The target is a HicB-like antitoxin domain-containing protein, with this sequence: MKKLLIEVVLEKDRDGYFAYCPTLQGCYTQGKTYEAAIVAIKDAIRLHLDDRRATHQALPAPESISVTTLELAV

The starting binder was a 120-residue nanobody: DVQLVESGGGLVQAGGSLRLSCAASGFTFSDYPMYWGRQAPGKGREWVSFISTSGGRTAYASSVKGRFTISRDNAKNTLYLQMNNLKPEDTALYYCAKENGDDTPGSFSWGQGTQVTVSS

Predicted structure:
Amino acid sequence: MKKLLIEVVLEKDRDGYFAYCPTLQGCYTQGKTYEAAIVAIKDAIRLHLDDRRATHQALPAPESISVTTLELAV
Amino acid sequence: DVQLVESGGGLVQAGGSLRLSCAASGFTFSDYPMYWGRQAPGKGREWVSFISTSGGRTAYASSVKGRFTISRDNAKNTLYLQMNNLKPEDTALYYCAKENGDDTPGSFSWGQGTQVTVSS
């Protein structure tokens, strides 16, 4: 089984956890808890990858991914 | 049983507008985020839009942002897509979807779709 590195972003709001995958256009979901959102975004990612394979589209394949958050005064 | 029934498609000239509806039944509509997707002839599925359970958060594919608006009415169990300034490349079968969650992890329920055809 080939493994793929892919980043996800989770944002907490009044509706719970909004989750999305920046590298896959349209890959969004929501969960009531952090854990539910992780399960949901994994499922959505799998579906998007299956669609890309079915249309012979290239998949991103980075060797590593780094993400950071910055706090800026505005 | 989950049912999603789309309506409101049709033939429209470029620059025109359509409003799609998705009637939902068989689940607690207000508990699920909802999606619109589309599939053009000979192409893969494209996710068009997302809306959170309350409607407080929305997201759009870049190809439709600024032209399409997703909304929902939780009291009527109905999902909407307002499509403005339609282009020939918007021609597709449009369907609504929900993620099945704990009942069937890793899957989505889909409607049969409603055809939108945009003539130039």
């Amino acid at each position: 089984m080939k493994k793929l590195l892919i980043e996800v972003v989770l944002e907490k709001d009044r509706d719970g956890y909004f989750a999305y995958c920046p590298t896959l256009q349209g890959c969004y979901t929501q969960g009531k808890t952090y854990e539910a959102a992780i399960v949901a975004i994994k499922d959505a990612i799998r579906l998007h990858l299956d669609d890309r394979r079915a249309t012979h589209q290239a998949l991103p394949a980075p060797e590593s991914i780094s993400v950071t958050t910055l706090e800026l005064a505005v | 049983d989950v049912q999603l029934v789309e309506s409101g498609g049709g033939l429209v000239q470029a620059g025109g507008s359509l409003r799609l509806s998705c009637a939902a039944s068989g689940f607690t509509f207000s508990d699920y985020p909802m999606y619109w997707g589309r599939q053009a002839p000979g192409k893969g599925r494209e996710w068009v839009s997302f809306i959170s359970t309350s409607g407080g958060r929305t997201a759009y594919a870049s190809s439709v942002k600024g032209r399409f608006t997703i909304s929902r009415d939780n009291a009527k169990n109905t999902l909407y897509l307002q499509m403005n300034n339609l282009k020939p490349e918007d021609t597709a079968l449009y369907y609504c979807a929900k993620e099945n969650g704990d009942d069937t992890p890793g899957s989505f329920s889909w409607g049969q779709g409603t055809q939108v055809t945009v003539s130039s």

The site on the target combined a helical face (Ala36, Val39, Ala40, Asp43, Ala44, Leu47, His48, Asp51, Thr55) with strand residues (Glu11, Phe18, Tyr28, Thr29, Gln30) and loop residues (Asp13, Asp15, Gln25, Gly26, Lys32). All structures and binding effects described here were computed, not measured. Numbering runs sequentially along each chain and follows no antibody scheme.

Each design was made from the best one so far, the incumbent, and compared with it. The first incumbent was the starting nanobody, which could not be placed reliably on the target.

The first design changed binder proline 33 to arginine in CDR1, plus serine 52 to glutamate and threonine 53 to methionine in CDR2, and ranked worse. With no dependable placement before or after, there were no contacts to explain why.

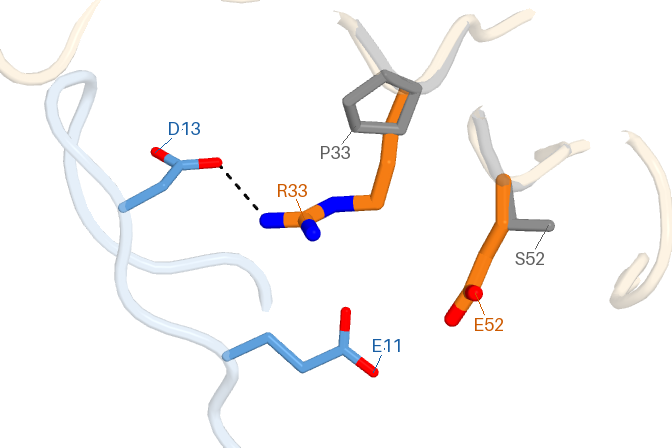
Proline 33 to arginine and serine 52 to glutamate near target Glu11 and Asp13, with the old binder overlaid on the new pose, old side chains gray, new ones orange and target residues blue. Here and below, any dashes link polar atoms that lie close in one sampled model; the text counts only contacts that most of the models share.

Mutating tyrosine 35 to alanine in CDR1 and glycine 106 to valine in CDR3 was predicted to weaken binding. The pair removed an aromatic ring and a flexible backbone position, but the pose remained uncertain and neither could be blamed alone.

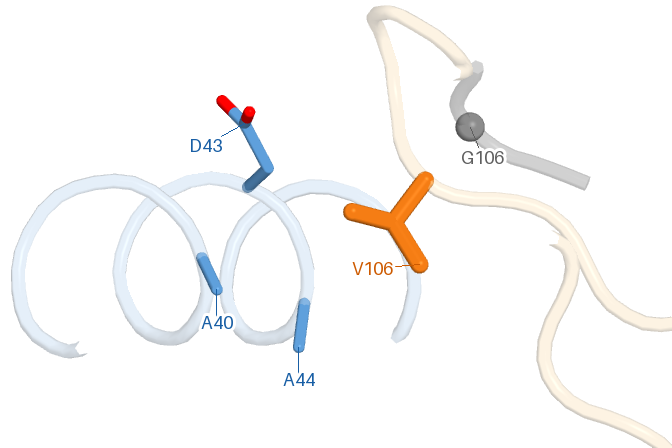
Glycine 106 to valine near target Ala40, Asp43 and Ala44, with the old binder overlaid.

A design combining tyrosine 35 to histidine, phenylalanine 50 to serine in CDR2 and glycine 106 to glutamate ranked worse. Losing hydrophobic surface may have mattered, though there was no reliable complex to confirm it.

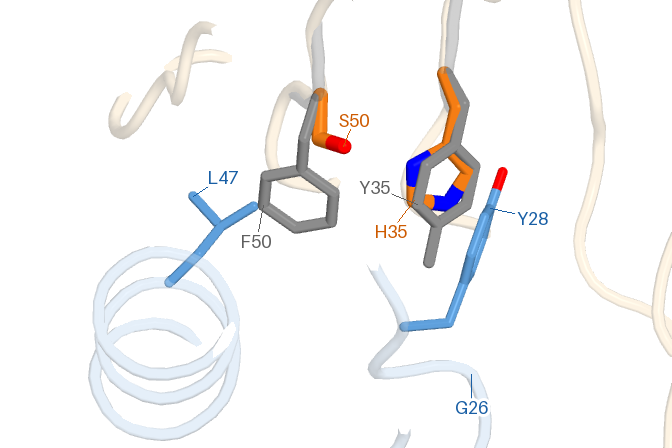
Phenylalanine 50 to serine and tyrosine 35 to histidine near target Gly26, Tyr28 and Leu47, with the old binder overlaid.

Threonine 53 to histidine and arginine 57 to methionine in CDR2, with phenylalanine 108 to leucine in CDR3, were predicted to diminish binding. The nanobody's position stayed unresolved, as did the cause.

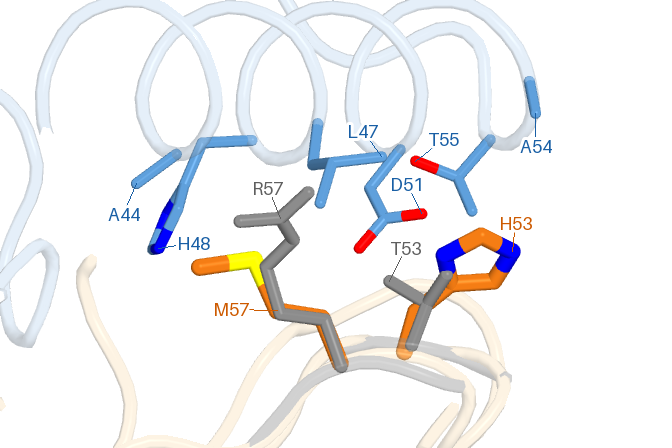
Arginine 57 to methionine and threonine 53 to histidine near target Leu47, His48 and Asp51, with the old binder overlaid.

Within CDR2, changing phenylalanine 50 to valine and serine 54 to asparagine ranked worse. Valine is hydrophobic but lacks the ring's reach, a possible cost that the uncertain pose could not establish.

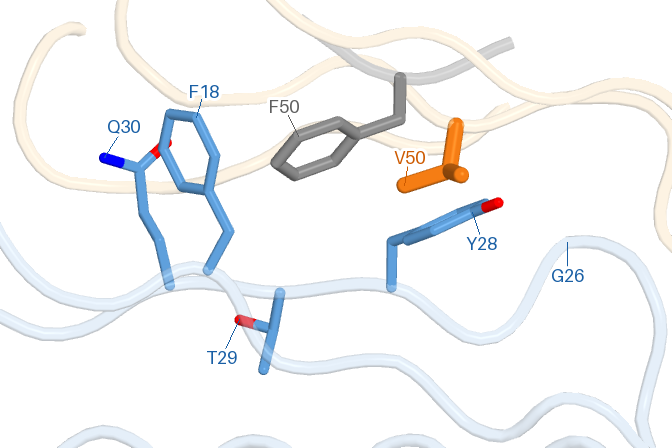
Phenylalanine 50 to valine near target Phe18, Tyr28 and Thr29.

On its own, arginine 57 to aspartate was predicted to weaken binding. No trustworthy contacts emerged, but swapping a positive charge for a negative one plausibly suited this acid-rich site poorly.

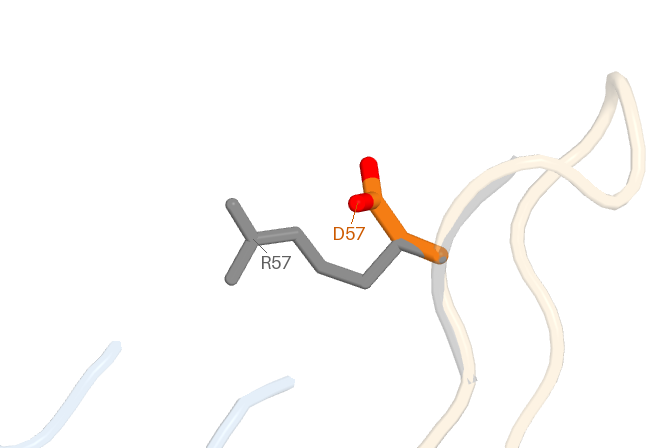
Arginine 57 to aspartate, with the old binder overlaid and no target residue close enough to draw.

Next came aspartate 31 to glutamate in CDR1, proline 33 to glycine and phenylalanine 50 to methionine, which together ranked worse. All three mutations added flexibility, although without a settled pose any link to the outcome was speculative.

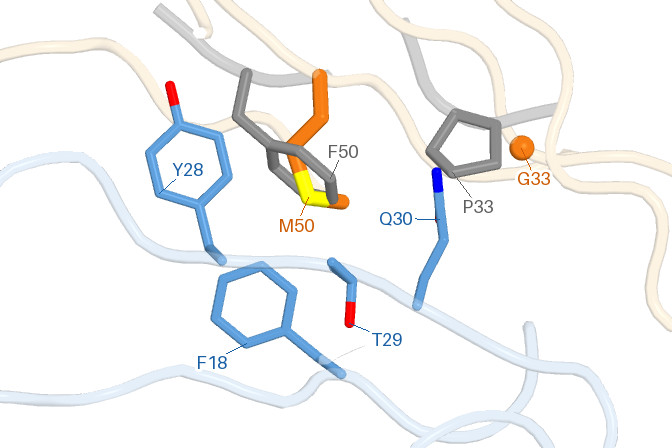
Phenylalanine 50 to methionine and proline 33 to glycine near target Phe18, Tyr28, Thr29 and Gln30.

Changing threonine 53 to tryptophan and arginine 57 to serine left the ranking about the same. This design could be placed: binder Trp53 made a backbone hydrogen bond to target Gln30 and lay against Gln30, Gly31 and Lys32, while binder Ser57 found no lasting partner. A gain at one position may have offset a loss at the other. Neither mutation was kept.

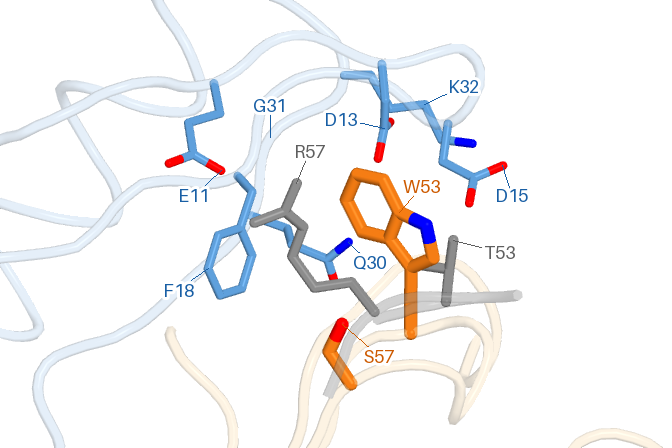
Threonine 53 to tryptophan and arginine 57 to serine near target Glu11, Asp13, Gln30 and Lys32.

Serine 54 to arginine, arginine 57 to phenylalanine and glycine 106 to arginine were together predicted to diminish binding. Extra net positive charge was evidently not enough, and no clear interface appeared.

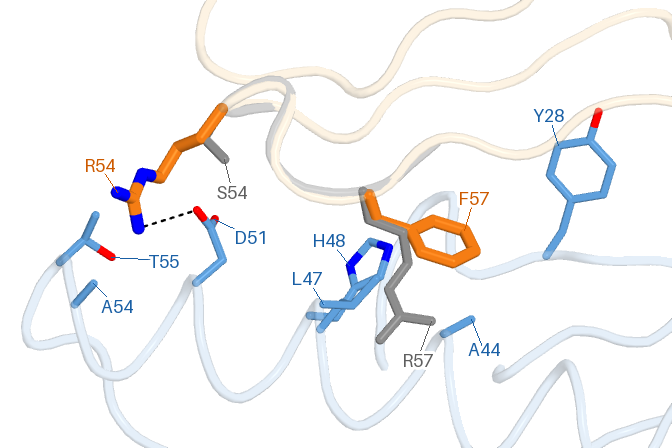
Arginine 57 to phenylalanine and serine 54 to arginine near target Tyr28, Leu47 and Asp51, with the old binder overlaid.

With threonine 53 to proline and glycine 56 to serine in CDR2, plus glutamate 99 to asparagine in CDR3, predicted binding was essentially unchanged. Placement was still doubtful, and the starting nanobody remained the incumbent.

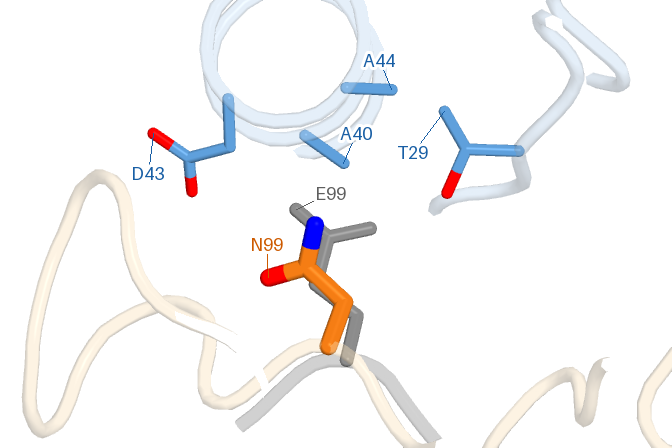
Glutamate 99 to asparagine near target Thr29, Ala40, Asp43 and Ala44.

Pairing serine 54 to aspartate with arginine 57 to tyrosine ranked worse. Both made CDR2 more negative, perhaps a drawback against an acidic surface, but no dependable contacts supported that reading.

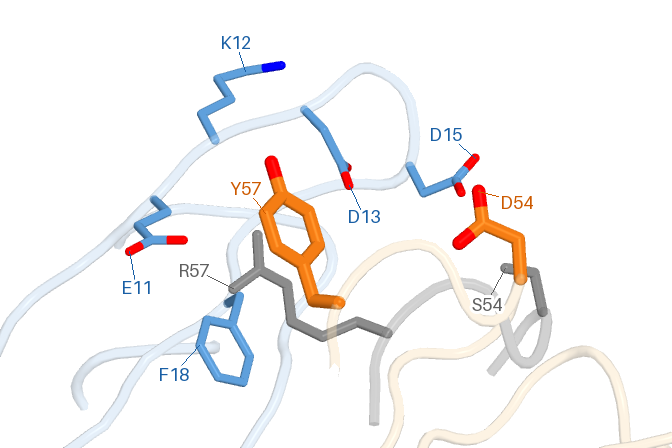
Arginine 57 to tyrosine and serine 54 to aspartate near target Glu11, Asp13, Asp15 and Phe18.

The single mutation of threonine 53 to glutamine was predicted to weaken binding. The longer polar side chain brought no credible pose, leaving the result unexplained.

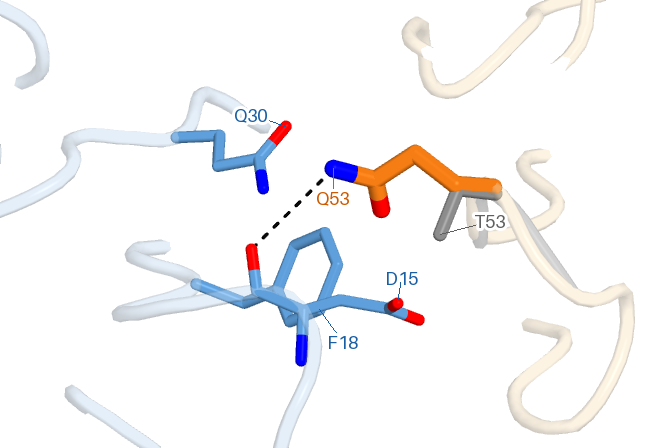
Threonine 53 to glutamine near target Asp15, Phe18 and Gln30, with the old binder overlaid.

A design carrying phenylalanine 50 to leucine and, in CDR3, proline 105 to glycine ranked worse. The complex was too uncertain to show whether the lost aromatic ring or the looser loop was responsible.

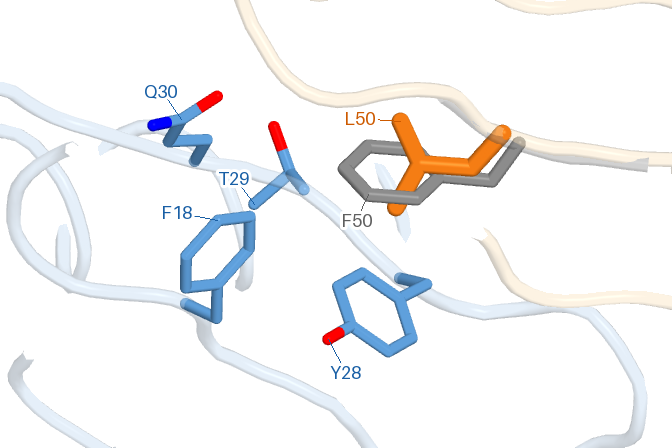
Phenylalanine 50 to leucine near target Phe18, Tyr28, Thr29 and Gln30.

Mutating glutamate 99 to glutamine was predicted to strengthen binding, and this design became the incumbent. The nanobody now had a defined pose, in which its Gln99 hydrogen-bonded to target Thr29 and to the backbone of Ala40, also resting against that alanine.

Glutamine keeps glutamate's length but is neutral and can donate hydrogen bonds. It probably both relieved repulsion from nearby target Asp43 and suited the polar groups within reach. Asparagine had also removed the charge without a gain, perhaps because it was too short, though its companion mutations clouded the comparison.

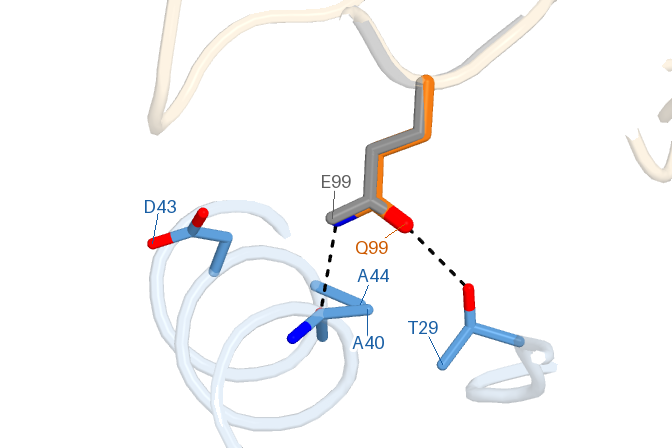
Glutamate 99 to glutamine near target Thr29, Ala40, Asp43 and Ala44.

On that background, serine 107 to glycine and phenylalanine 108 to tryptophan ranked better, and both CDR3 mutations were carried forward. Binder Phe108 had leaned on Ala44 and Leu47 of the target helix. Trp108 preserved that packing and added a hydrogen bond to target Asp43, which its ring NH allows and phenylalanine's ring does not. Binder Ser107 had made no consistent contact, and Gly107 only grazed Asp43.

Elsewhere, binder Gln99 gained a hydrogen bond to Asp43, while the backbone of binder Gly106 lost its own. Tryptophan offered the more obvious explanation, but glycine may have helped the loop adjust, and the two were never separated.

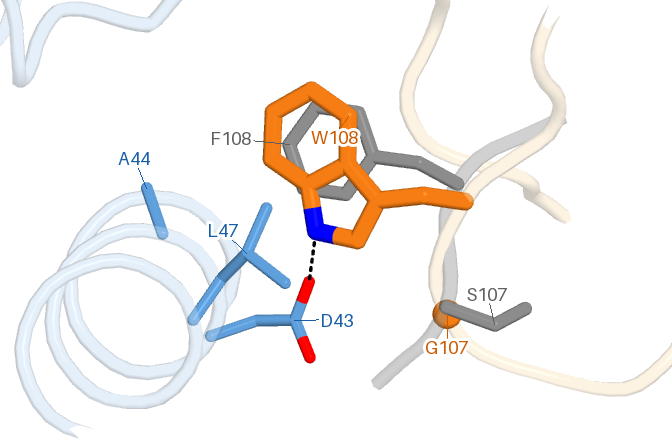
Phenylalanine 108 to tryptophan and serine 107 to glycine near target Asp43, Ala44 and Leu47.

In CDR2, serine 52 to isoleucine, glycine 56 to threonine and alanine 59 to valine were predicted to boost binding, giving a new incumbent. Where binder Ser52 had only brushed target Asp15 and Gln30, Ile52 packed against both. Thr56 supplied a hydroxyl and hydrogen-bonded to Asp15, which Gly56 had scarcely reached. Val59 kept alanine's contact with target Tyr28 and extended to Phe18. Modestly larger side chains seemed to fill spare room, although no single one could take the credit.

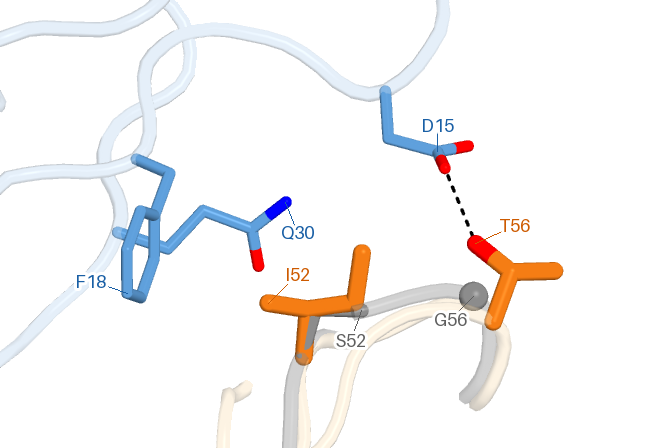
Serine 52 to isoleucine and glycine 56 to threonine near target Asp15, Phe18 and Gln30.

Changing phenylalanine 50 to arginine ranked far worse, so the incumbent stayed. Binder Phe50 had nestled against target Phe18, Tyr28 and Thr29, and with arginine the nanobody could no longer be placed reliably. The likely cause was the loss of aromatic packing, compounded by putting a charge in a largely nonpolar patch. That fitted the earlier declines with serine, valine, methionine and leucine here, though each had come with other mutations.

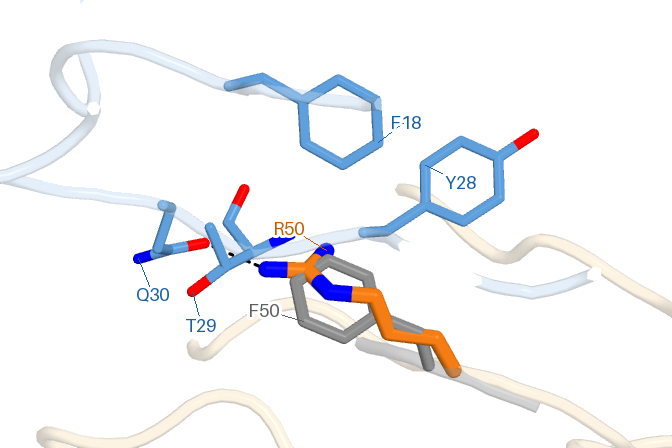
Phenylalanine 50 to arginine near target Phe18, Tyr28, Thr29 and Gln30.

The best design overall carried Ile52, Thr56, Val59, Gln99, Gly107 and Trp108. It ranked far better than the start, with moderate confidence in its predicted interface.

Its sequence was: DVQLVESGGGLVQAGGSLRLSCAASGFTFSDYPMYWGRQAPGKGREWVSFIITSGTRTVYASSVKGRFTISRDNAKNTLYLQMNNLKPEDTALYYCAKQNGDDTPGGWSWGQGTQVTVSS

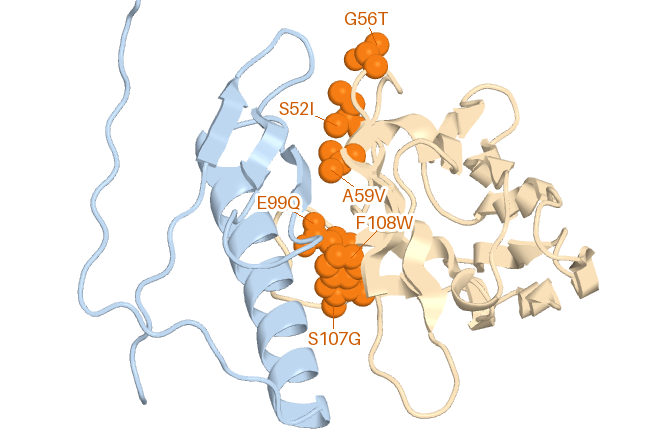
The whole final complex, with the target pale blue, the binder pale orange and side chains that differ from the start as orange spheres.

Against the target helix, the predictions favored neutral hydrogen-bond donors beside broad hydrophobic side chains. Glutamine at binder position 99, the only gain isolated by a single mutation, linked target Thr29, Ala40 and Asp43. Tryptophan at 108, alongside glycine at 107, bonded to Asp43 while covering Ala44 and Leu47. The unchanged framework contributed too: binder Trp47 and Trp110 met target Leu47, Trp47 hydrogen-bonded to target His48, and binder Arg45 formed a salt bridge with target Asp51.

Across the strands and loops, the predictions favored aromatic rings at binder positions 35 and 50 and valine at 59, gathered around target Tyr28 and Phe18. Binder Pro33, Ile52 and the Thr53 backbone engaged target Gln30. The target's acids were met by small hydroxyl side chains at binder positions 54 and 56, for Asp15, and by arginine at 57, which formed salt bridges with Glu11 and Asp13. The predictions argued against an acid at binder position 57 or 99, more tentatively against replacing Tyr35, and most strongly against trading the Phe50 ring for a charged side chain.